A glutamate projects from a helix of the target, next to a β-strand whose backbone is open to hydrogen bonding. This is the site addressed here, on a peptidase M20 dimerisation domain-containing protein from Bacteria candidate phyla, and the binder is a nanobody (VHH). Every structure and every statement about binding below comes from computational prediction, not from measurement.

Target sequence: MVRAGFEFRGKASHASADPWQGVNALDACIQMFNNVAMLRQQTRPDCRIHGIITHGGAAANIIPEHAAALFYVRAPRIDQMWALYQRVVACAEGAARATGATLTVTQHDNVYEPLKRNQPLLDLFAANMATVGMKEGEPIRDRMGSSDIGNVSQIVPAIQPMVAIAPTGMAIHTREFADAAVQPMARAGMLAAAKTLALTAFDLLAEPARVQAAKDEFARAR

Starting nanobody: QVQLQESGGGLVQAGGSLRLSCAASGTTLSDNTTGWYRQAPGKERELVASITPYGTLIYADSVKGRFTISRDNAKNTVYLQMNSLKPEDTAVYYCAVARGSGYGPPSYEMYWGQGTQVTVSS

Computed backbone of the complex, before any changes:
Amino acid sequence: MVRAGFEFRGKASHASADPWQGVNALDACIQMFNNVAMLRQQTRPDCRIHGIITHGGAAANIIPEHAAALFYVRAPRIDQMWALYQRVVACAEGAARATGATLTVTQHDNVYEPLKRNQPLLDLFAANMATVGMKEGEPIRDRMGSSDIGNVSQIVPAIQPMVAIAPTGMAIHTREFADAAVQPMARAGMLAAAKTLALTAFDLLAEPARVQAAKDEFARAR
Amino acid sequence: QVQLQESGGGLVQAGGSLRLSCAASGTTLSDNTTGWYRQAPGKERELVASITPYGTLIYADSVKGRFTISRDNAKNTVYLQMNSLKPEDTAVYYCAVARGSGYGPPSYEMYWGQGTQVTVSS
């Protein structure tokens, strides 16, 4: 994931008295959102572009001289993420050019990289998951999350398996999900995950060939 | 064949300045997003600054206000002016240019320079 701020600057004027003397930075910002909306049809279903307006103006009777947005860009591969980000920057450039506003882009430091898949570790975890009596769920191919484990996975073999703690279909980041997290189902899921991690760690410590298989896959993966 | 030649790295005291240069051949820098990336030991390569074909400047938050990217189209060269340098700016700095069209499915590769070491002593 890449996070970037897009700041548009124009020229203030009174909206009723002499609006033609202004350059409307808010119009540029809104036009950027429309340009991004037109881009989305030419992206793959596993990409995400989303953002908010962080500053829209000071008063309704003044042509805004400053407006800003914050955008997040996500893709499954880091090269796709950077390519898509370049397209989002182009959307903002077009909006600035069309309105006469100037554009400043600031890229924020916390880049969450995509998770680099390691099949040997996944297979070992899945085998141990079956030993503790849990089933592997359906893959979630079009749902994206980001964390710093993605960054770790770019430098060492790593996995982040997910274990159910709530009924299927409950949205995360809700009060309902928070309430479910203290119930018996969540406790059982936590214990099963802990046991599976312990078994997987033991297998890796006991069998150097499993570590080598993970390293070999890591060297081949992009 | 694309070739990128970096220069201007070195050792500098904290608070000092350096100017990096990257001359390109085999590609036109003004047609492609071009920029500077850095990699400290044990860390991932990160964006420092870039310039788009339209001339939009993009800065990492950590260098905004201290570093300035520029491009000389006639010399096919991109520059990084680094002011108010800090020990945490110590890294190998790479020039990079994007490959691919601005249209069609996102398909992205980078050409990289050899890198130039920048070391900022406290």

Residues are numbered sequentially along each chain, not by an antibody scheme. Each design makes one swap in the reference, the best design so far, and is compared with it. The starting nanobody is the first reference.

What does Thr56Gly do in the binder's CDR2?

Prediction: The design ranks far worse, and Thr56 stays. The threonine hydrogen-bonds to the target's helix glutamate, Glu93, and rests against both that residue and target Leu103. With glycine, the calculation cannot place the nanobody reliably, so there are no new contacts to compare. Losing a hydroxyl for the carboxylate and a methyl group for packing is a likely cause, and glycine may also loosen the loop.

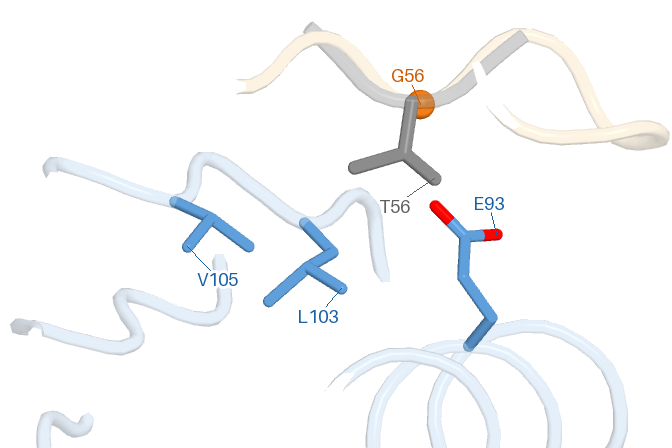
Thr56Gly, with the old side chain in gray, the new residue in orange, and target Glu93, Leu103 and Val105 in blue. Each close-up shows one of several predicted models, with close polar atoms joined by dashes; some don't hold up in repeat predictions, and the text doesn't count them.

How does Leu57Val, at the next CDR2 position, compare?

Prediction: Computed binding is about the same, and the swap is not kept. Leucine only grazes target Val105, and so does valine. With so little contact, the difference in size between these two hydrophobic side chains seems to matter little.

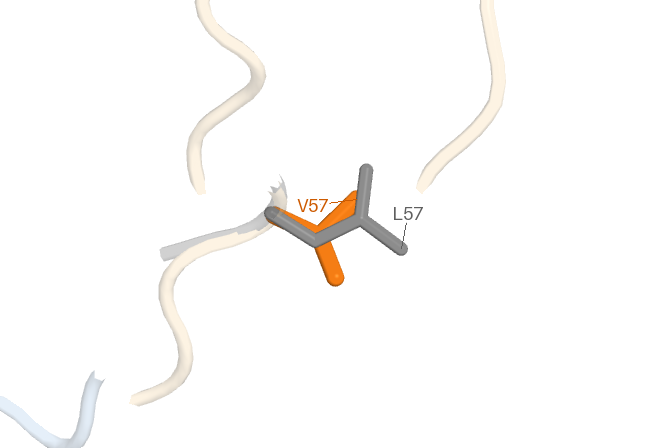
Leu57Val, with no target residue near enough to be drawn.

What happens with Thr52Asn, also in CDR2?

Prediction: The calculation strongly disfavors it, so the reference keeps Thr52. Like Thr56, this threonine lies against target Glu93 and hydrogen-bonds to it. The asparagine design yields no dependable placement on the target. Asparagine can donate hydrogen bonds too, which suggests that polarity is not enough here and that the reach and shape of threonine matter.

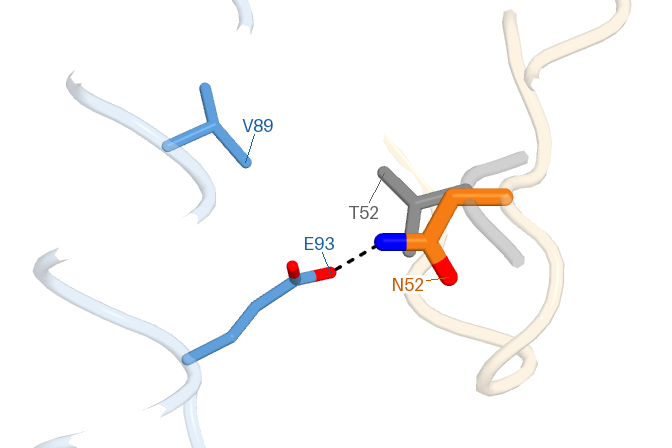
Thr52Asn beside target Val89 and Glu93.

What comes of adding a charge to CDR3 with Gly102Glu?

Prediction: The ranking is essentially unchanged, and Gly102 remains. The glycine brushes target Arg87, while the glutamate finds no lasting contact with the target. An opposite charge in the neighborhood does not guarantee a salt bridge.

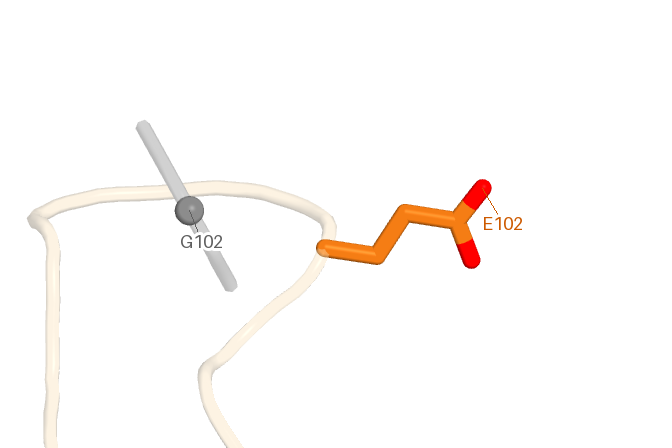
Gly102Glu, with the old binder laid onto the new pose and no target residue close enough to show.

How does the CDR2 isomer swap Ile58Leu fare?

Prediction: Predicted binding is weaker, and Ile58 is retained. Isoleucine nestles against target Val89 on the helix and Val105 on the strand. Leucine keeps Val105 but trades Val89 for target Tyr85, and binder Tyr54 gains contact with target Arg97. Both isomers are hydrophobic, so the preference probably reflects shape, with branching close to the backbone better suited to the space between helix and strand.

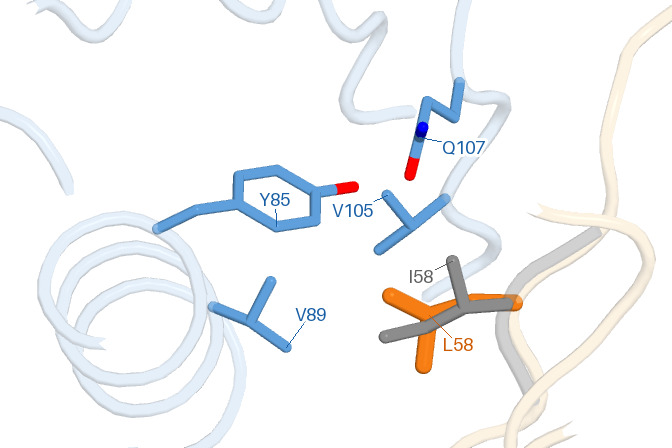
Ile58Leu among target Tyr85, Val89, Val105 and Gln107.

What is the effect of Tyr59Phe, which removes a hydroxyl from CDR2?

Prediction: Computed binding goes up sharply, and this design becomes the reference. Tyrosine and phenylalanine both form backbone hydrogen bonds with the backbone of target Val105 and Gln107, as neighboring strands do in a sheet. The phenylalanine also settles against target Thr104.

Elsewhere, binder Tyr108 gains contact with target Gln86, and binder Glu44 is no longer near the like charge of target Glu113, although binder Asp61 loses its backbone hydrogen bond to target Gln107. The less polar ring may sit more comfortably on the strand, but these other adjustments could also contribute.

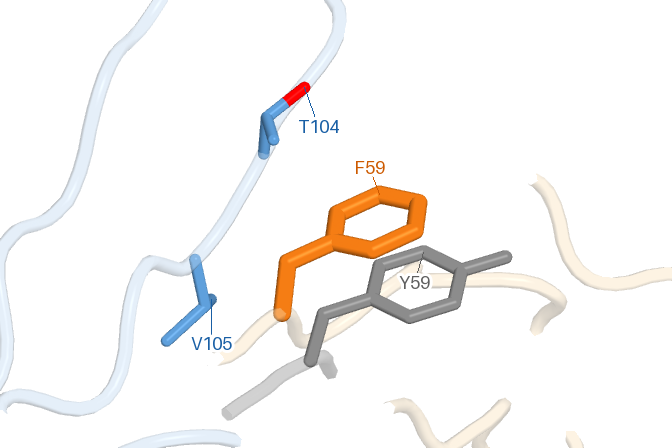
Tyr59Phe next to target Thr104 and Val105.

Where does Pro106Glu in CDR3 leave the design?

Prediction: It ranks worse than the reference and is dropped. Proline makes only glancing contact with target Ala83. Glutamate forms a salt bridge with target Arg77 but also comes close to the negative charge of target Asp79. That repulsion, or the loss of proline's stiffness in the loop, may outweigh the new ion pair.

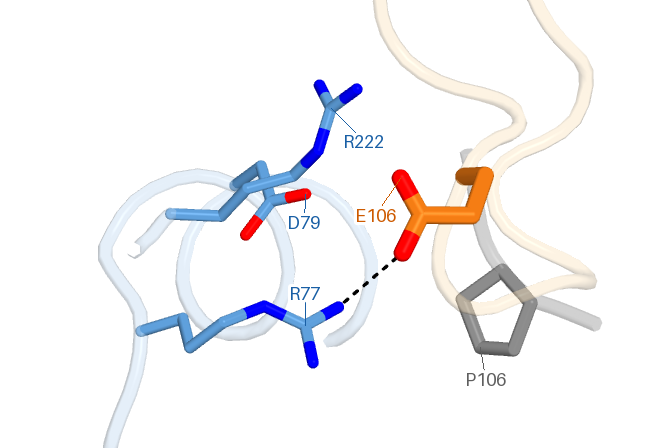
Pro106Glu with target Arg77, Asp79 and Arg222, the old binder superimposed on the new pose.

How does the calculation treat Leu57Glu in CDR2?

Prediction: The swap is disfavored, and Leu57 stays. In this reference the leucine's backbone hydrogen-bonds to that of target Val105, and glutamate preserves the bond. Farther away, binder Glu44 is again near target Glu113, and binder Asp61 regains its backbone bond to target Gln107. The contacts at position 57 itself do not explain the decline.

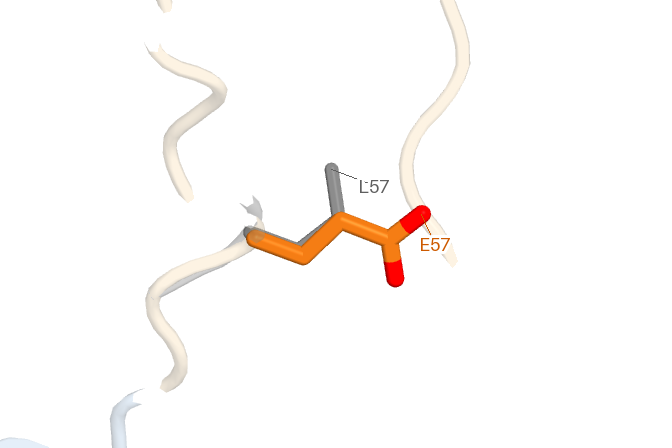
Leu57Glu, with no target residue within drawing range.

What follows from Tyr108Pro in CDR3?

Prediction: Predicted binding is stronger, and the design becomes the reference, now carrying Tyr59Phe+Tyr108Pro. Tyrosine leans on target Trp82, Ala83 and Gln86, whereas proline has no persistent target contact, and the nanobody shifts its position.

Binder Leu57 gains a backbone hydrogen bond with target Leu103, binder Ile58 meets target Gln107, and binder Asp61 meets target Thr106. Binder Glu46 also leaves the vicinity of the like-charged target Asp109. In exchange, binder Leu47 loses contact with target Gln107, and binder Lys64 loses its hydrogen bond to target Thr106. The benefit appears indirect: changing CDR3 may let CDR2 pair more fully with the target strand.

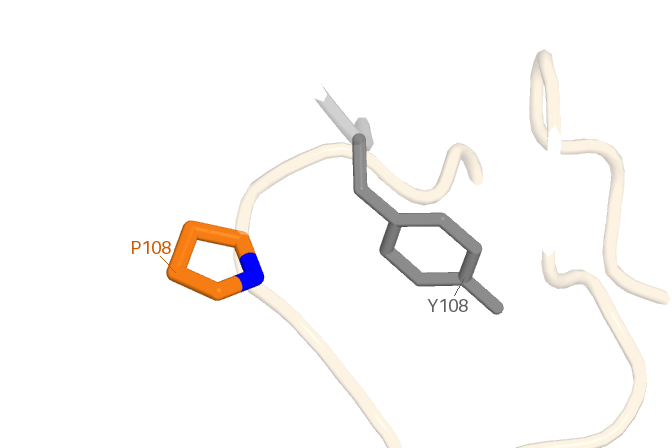
Tyr108Pro, with the old binder overlaid on the new pose and no target residue near enough to appear.

What does a large ring do in CDR3, with Gly104Tyr?

Prediction: Computed binding goes down, so Gly104 is kept. Glycine lightly touches target Trp82, and tyrosine finds no stable partner. The backbone bond between binder Leu57 and target Leu103 disappears, and target Gln107 loses both its contact with binder Ile58 and its hydrogen bond with binder Tyr103. Binder Leu47 returns to target Gln107, and binder Glu46 to the vicinity of target Asp109. This partly reverses the previous rearrangement, perhaps because the loop needs glycine's small size or flexibility to sit that way.

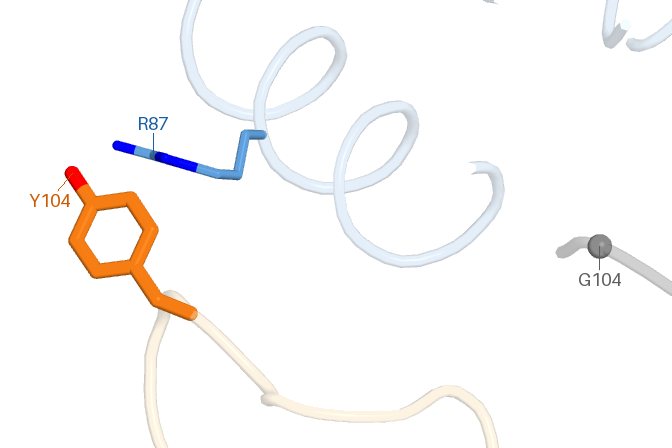
Gly104Tyr and target Arg87, with the old binder laid onto the new pose.

How does Leu57Glu behave now that the reference contains Pro108?

Prediction: This time the design ranks about level with the reference, which stays as it is. Leucine makes backbone hydrogen bonds with target Leu103 and Val105, and glutamate keeps only the pairing with Val105. The contacts do not explain why the swap is tolerated here and disfavored earlier, but the two results suggest that its effect depends on the rest of the design.

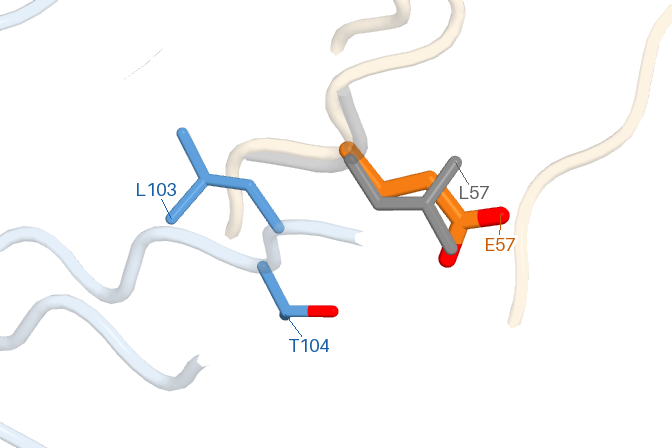
Leu57Glu near target Leu103 and Thr104.

What does removing a CDR3 hydroxyl with Tyr103Phe change?

Prediction: Predicted binding holds steady, and Tyr103 remains. Either ring lies against target Tyr85, Gln86 and Val89, and both residues make a hydrogen bond involving backbone with target Gln107. The ring and backbone seem to do the work, leaving the hydroxyl dispensable.

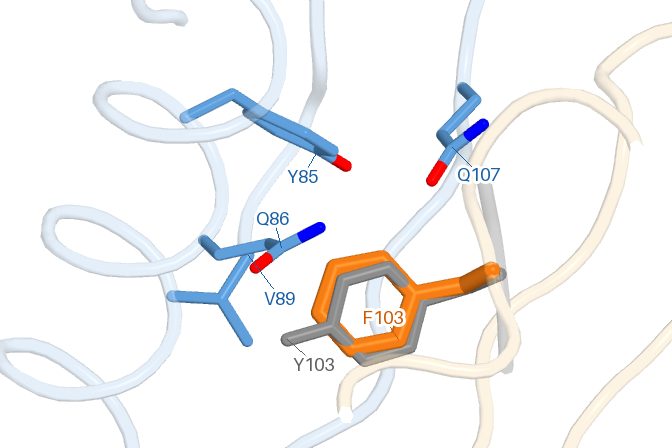
Tyr103Phe among target Tyr85, Gln86, Val89 and Gln107.

How does Ser101Thr, in the same loop, turn out?

Prediction: The calculation has no clear preference, and Ser101 stays. Serine hydrogen-bonds to target Gln86 and fits closely against it, while threonine keeps the bond without the close fit. Their shared hydroxyl plausibly accounts for the similar result.

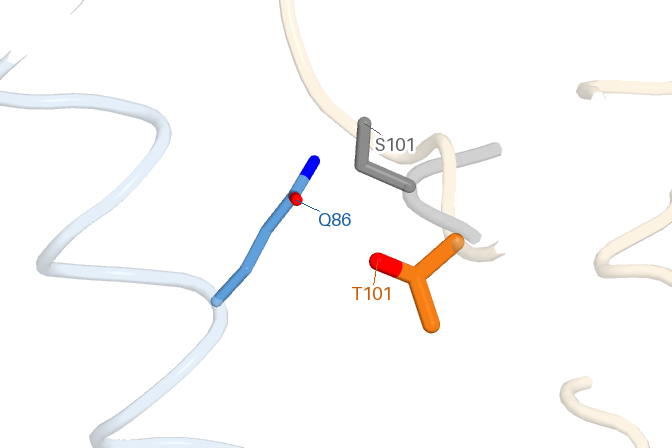
Ser101Thr beside target Gln86.

What about trimming a CDR2 ring with Tyr54Ala?

Prediction: Computed binding hardly changes, and the swap is not carried forward. Tyrosine rests on target Arg97, whereas alanine only skims target Glu93. The contact with arginine apparently adds little, despite the size of the ring.

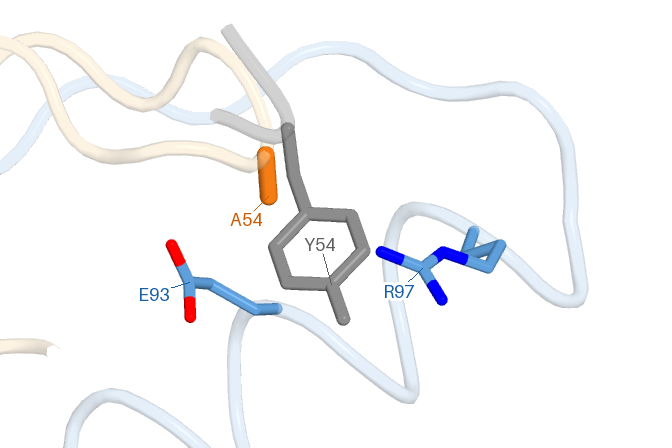
Tyr54Ala with target Glu93 and Arg97.

Which design ranks best overall?

It is Tyr59Phe+Tyr108Pro, which ranks far better than the starting nanobody and has a confidently predicted interface.

Final sequence: QVQLQESGGGLVQAGGSLRLSCAASGTTLSDNTTGWYRQAPGKERELVASITPYGTLIFADSVKGRFTISRDNAKNTVYLQMNSLKPEDTAVYYCAVARGSGYGPPSPEMYWGQGTQVTVSS

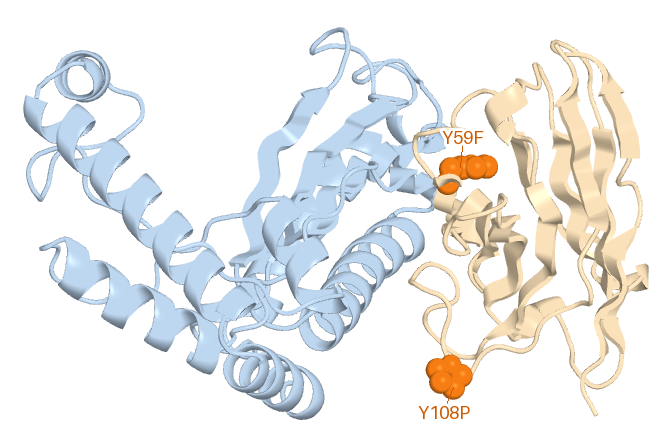
The whole final complex, with the target in pale blue, the binder in pale orange, and the side chains that differ from the start as orange spheres.

What does this target want from a binder?

The predictions favor a CDR2 that pairs with the target strand, joining the backbones of binder residues 57 and 59 to target Leu103, Val105 and Gln107. Along that stretch they prefer isoleucine to leucine at 58, and strongly prefer phenylalanine to tyrosine at 59, beside target Thr104. They also strongly favor keeping the threonines at 52 and 56, whose small hydroxyl-bearing side chains suit target Glu93. Framework Lys64 adds a modelled salt bridge to target Glu7, though no swap tests its value.

In CDR3, the predictions accept either tyrosine or phenylalanine at 103 against the target helix, and either serine or threonine at 101 for target Gln86. They favor proline over tyrosine at 108, even though it gives up direct contacts. The binder's ring at 54 appears optional, and glutamate at 102 brings no gain.

The swaps to avoid, by these calculations, are above all glycine at binder position 56 and asparagine at 52, followed by leucine at 58, tyrosine at 104 and glutamate at 106. Glutamate at 57 is at best neutral for predicted binding.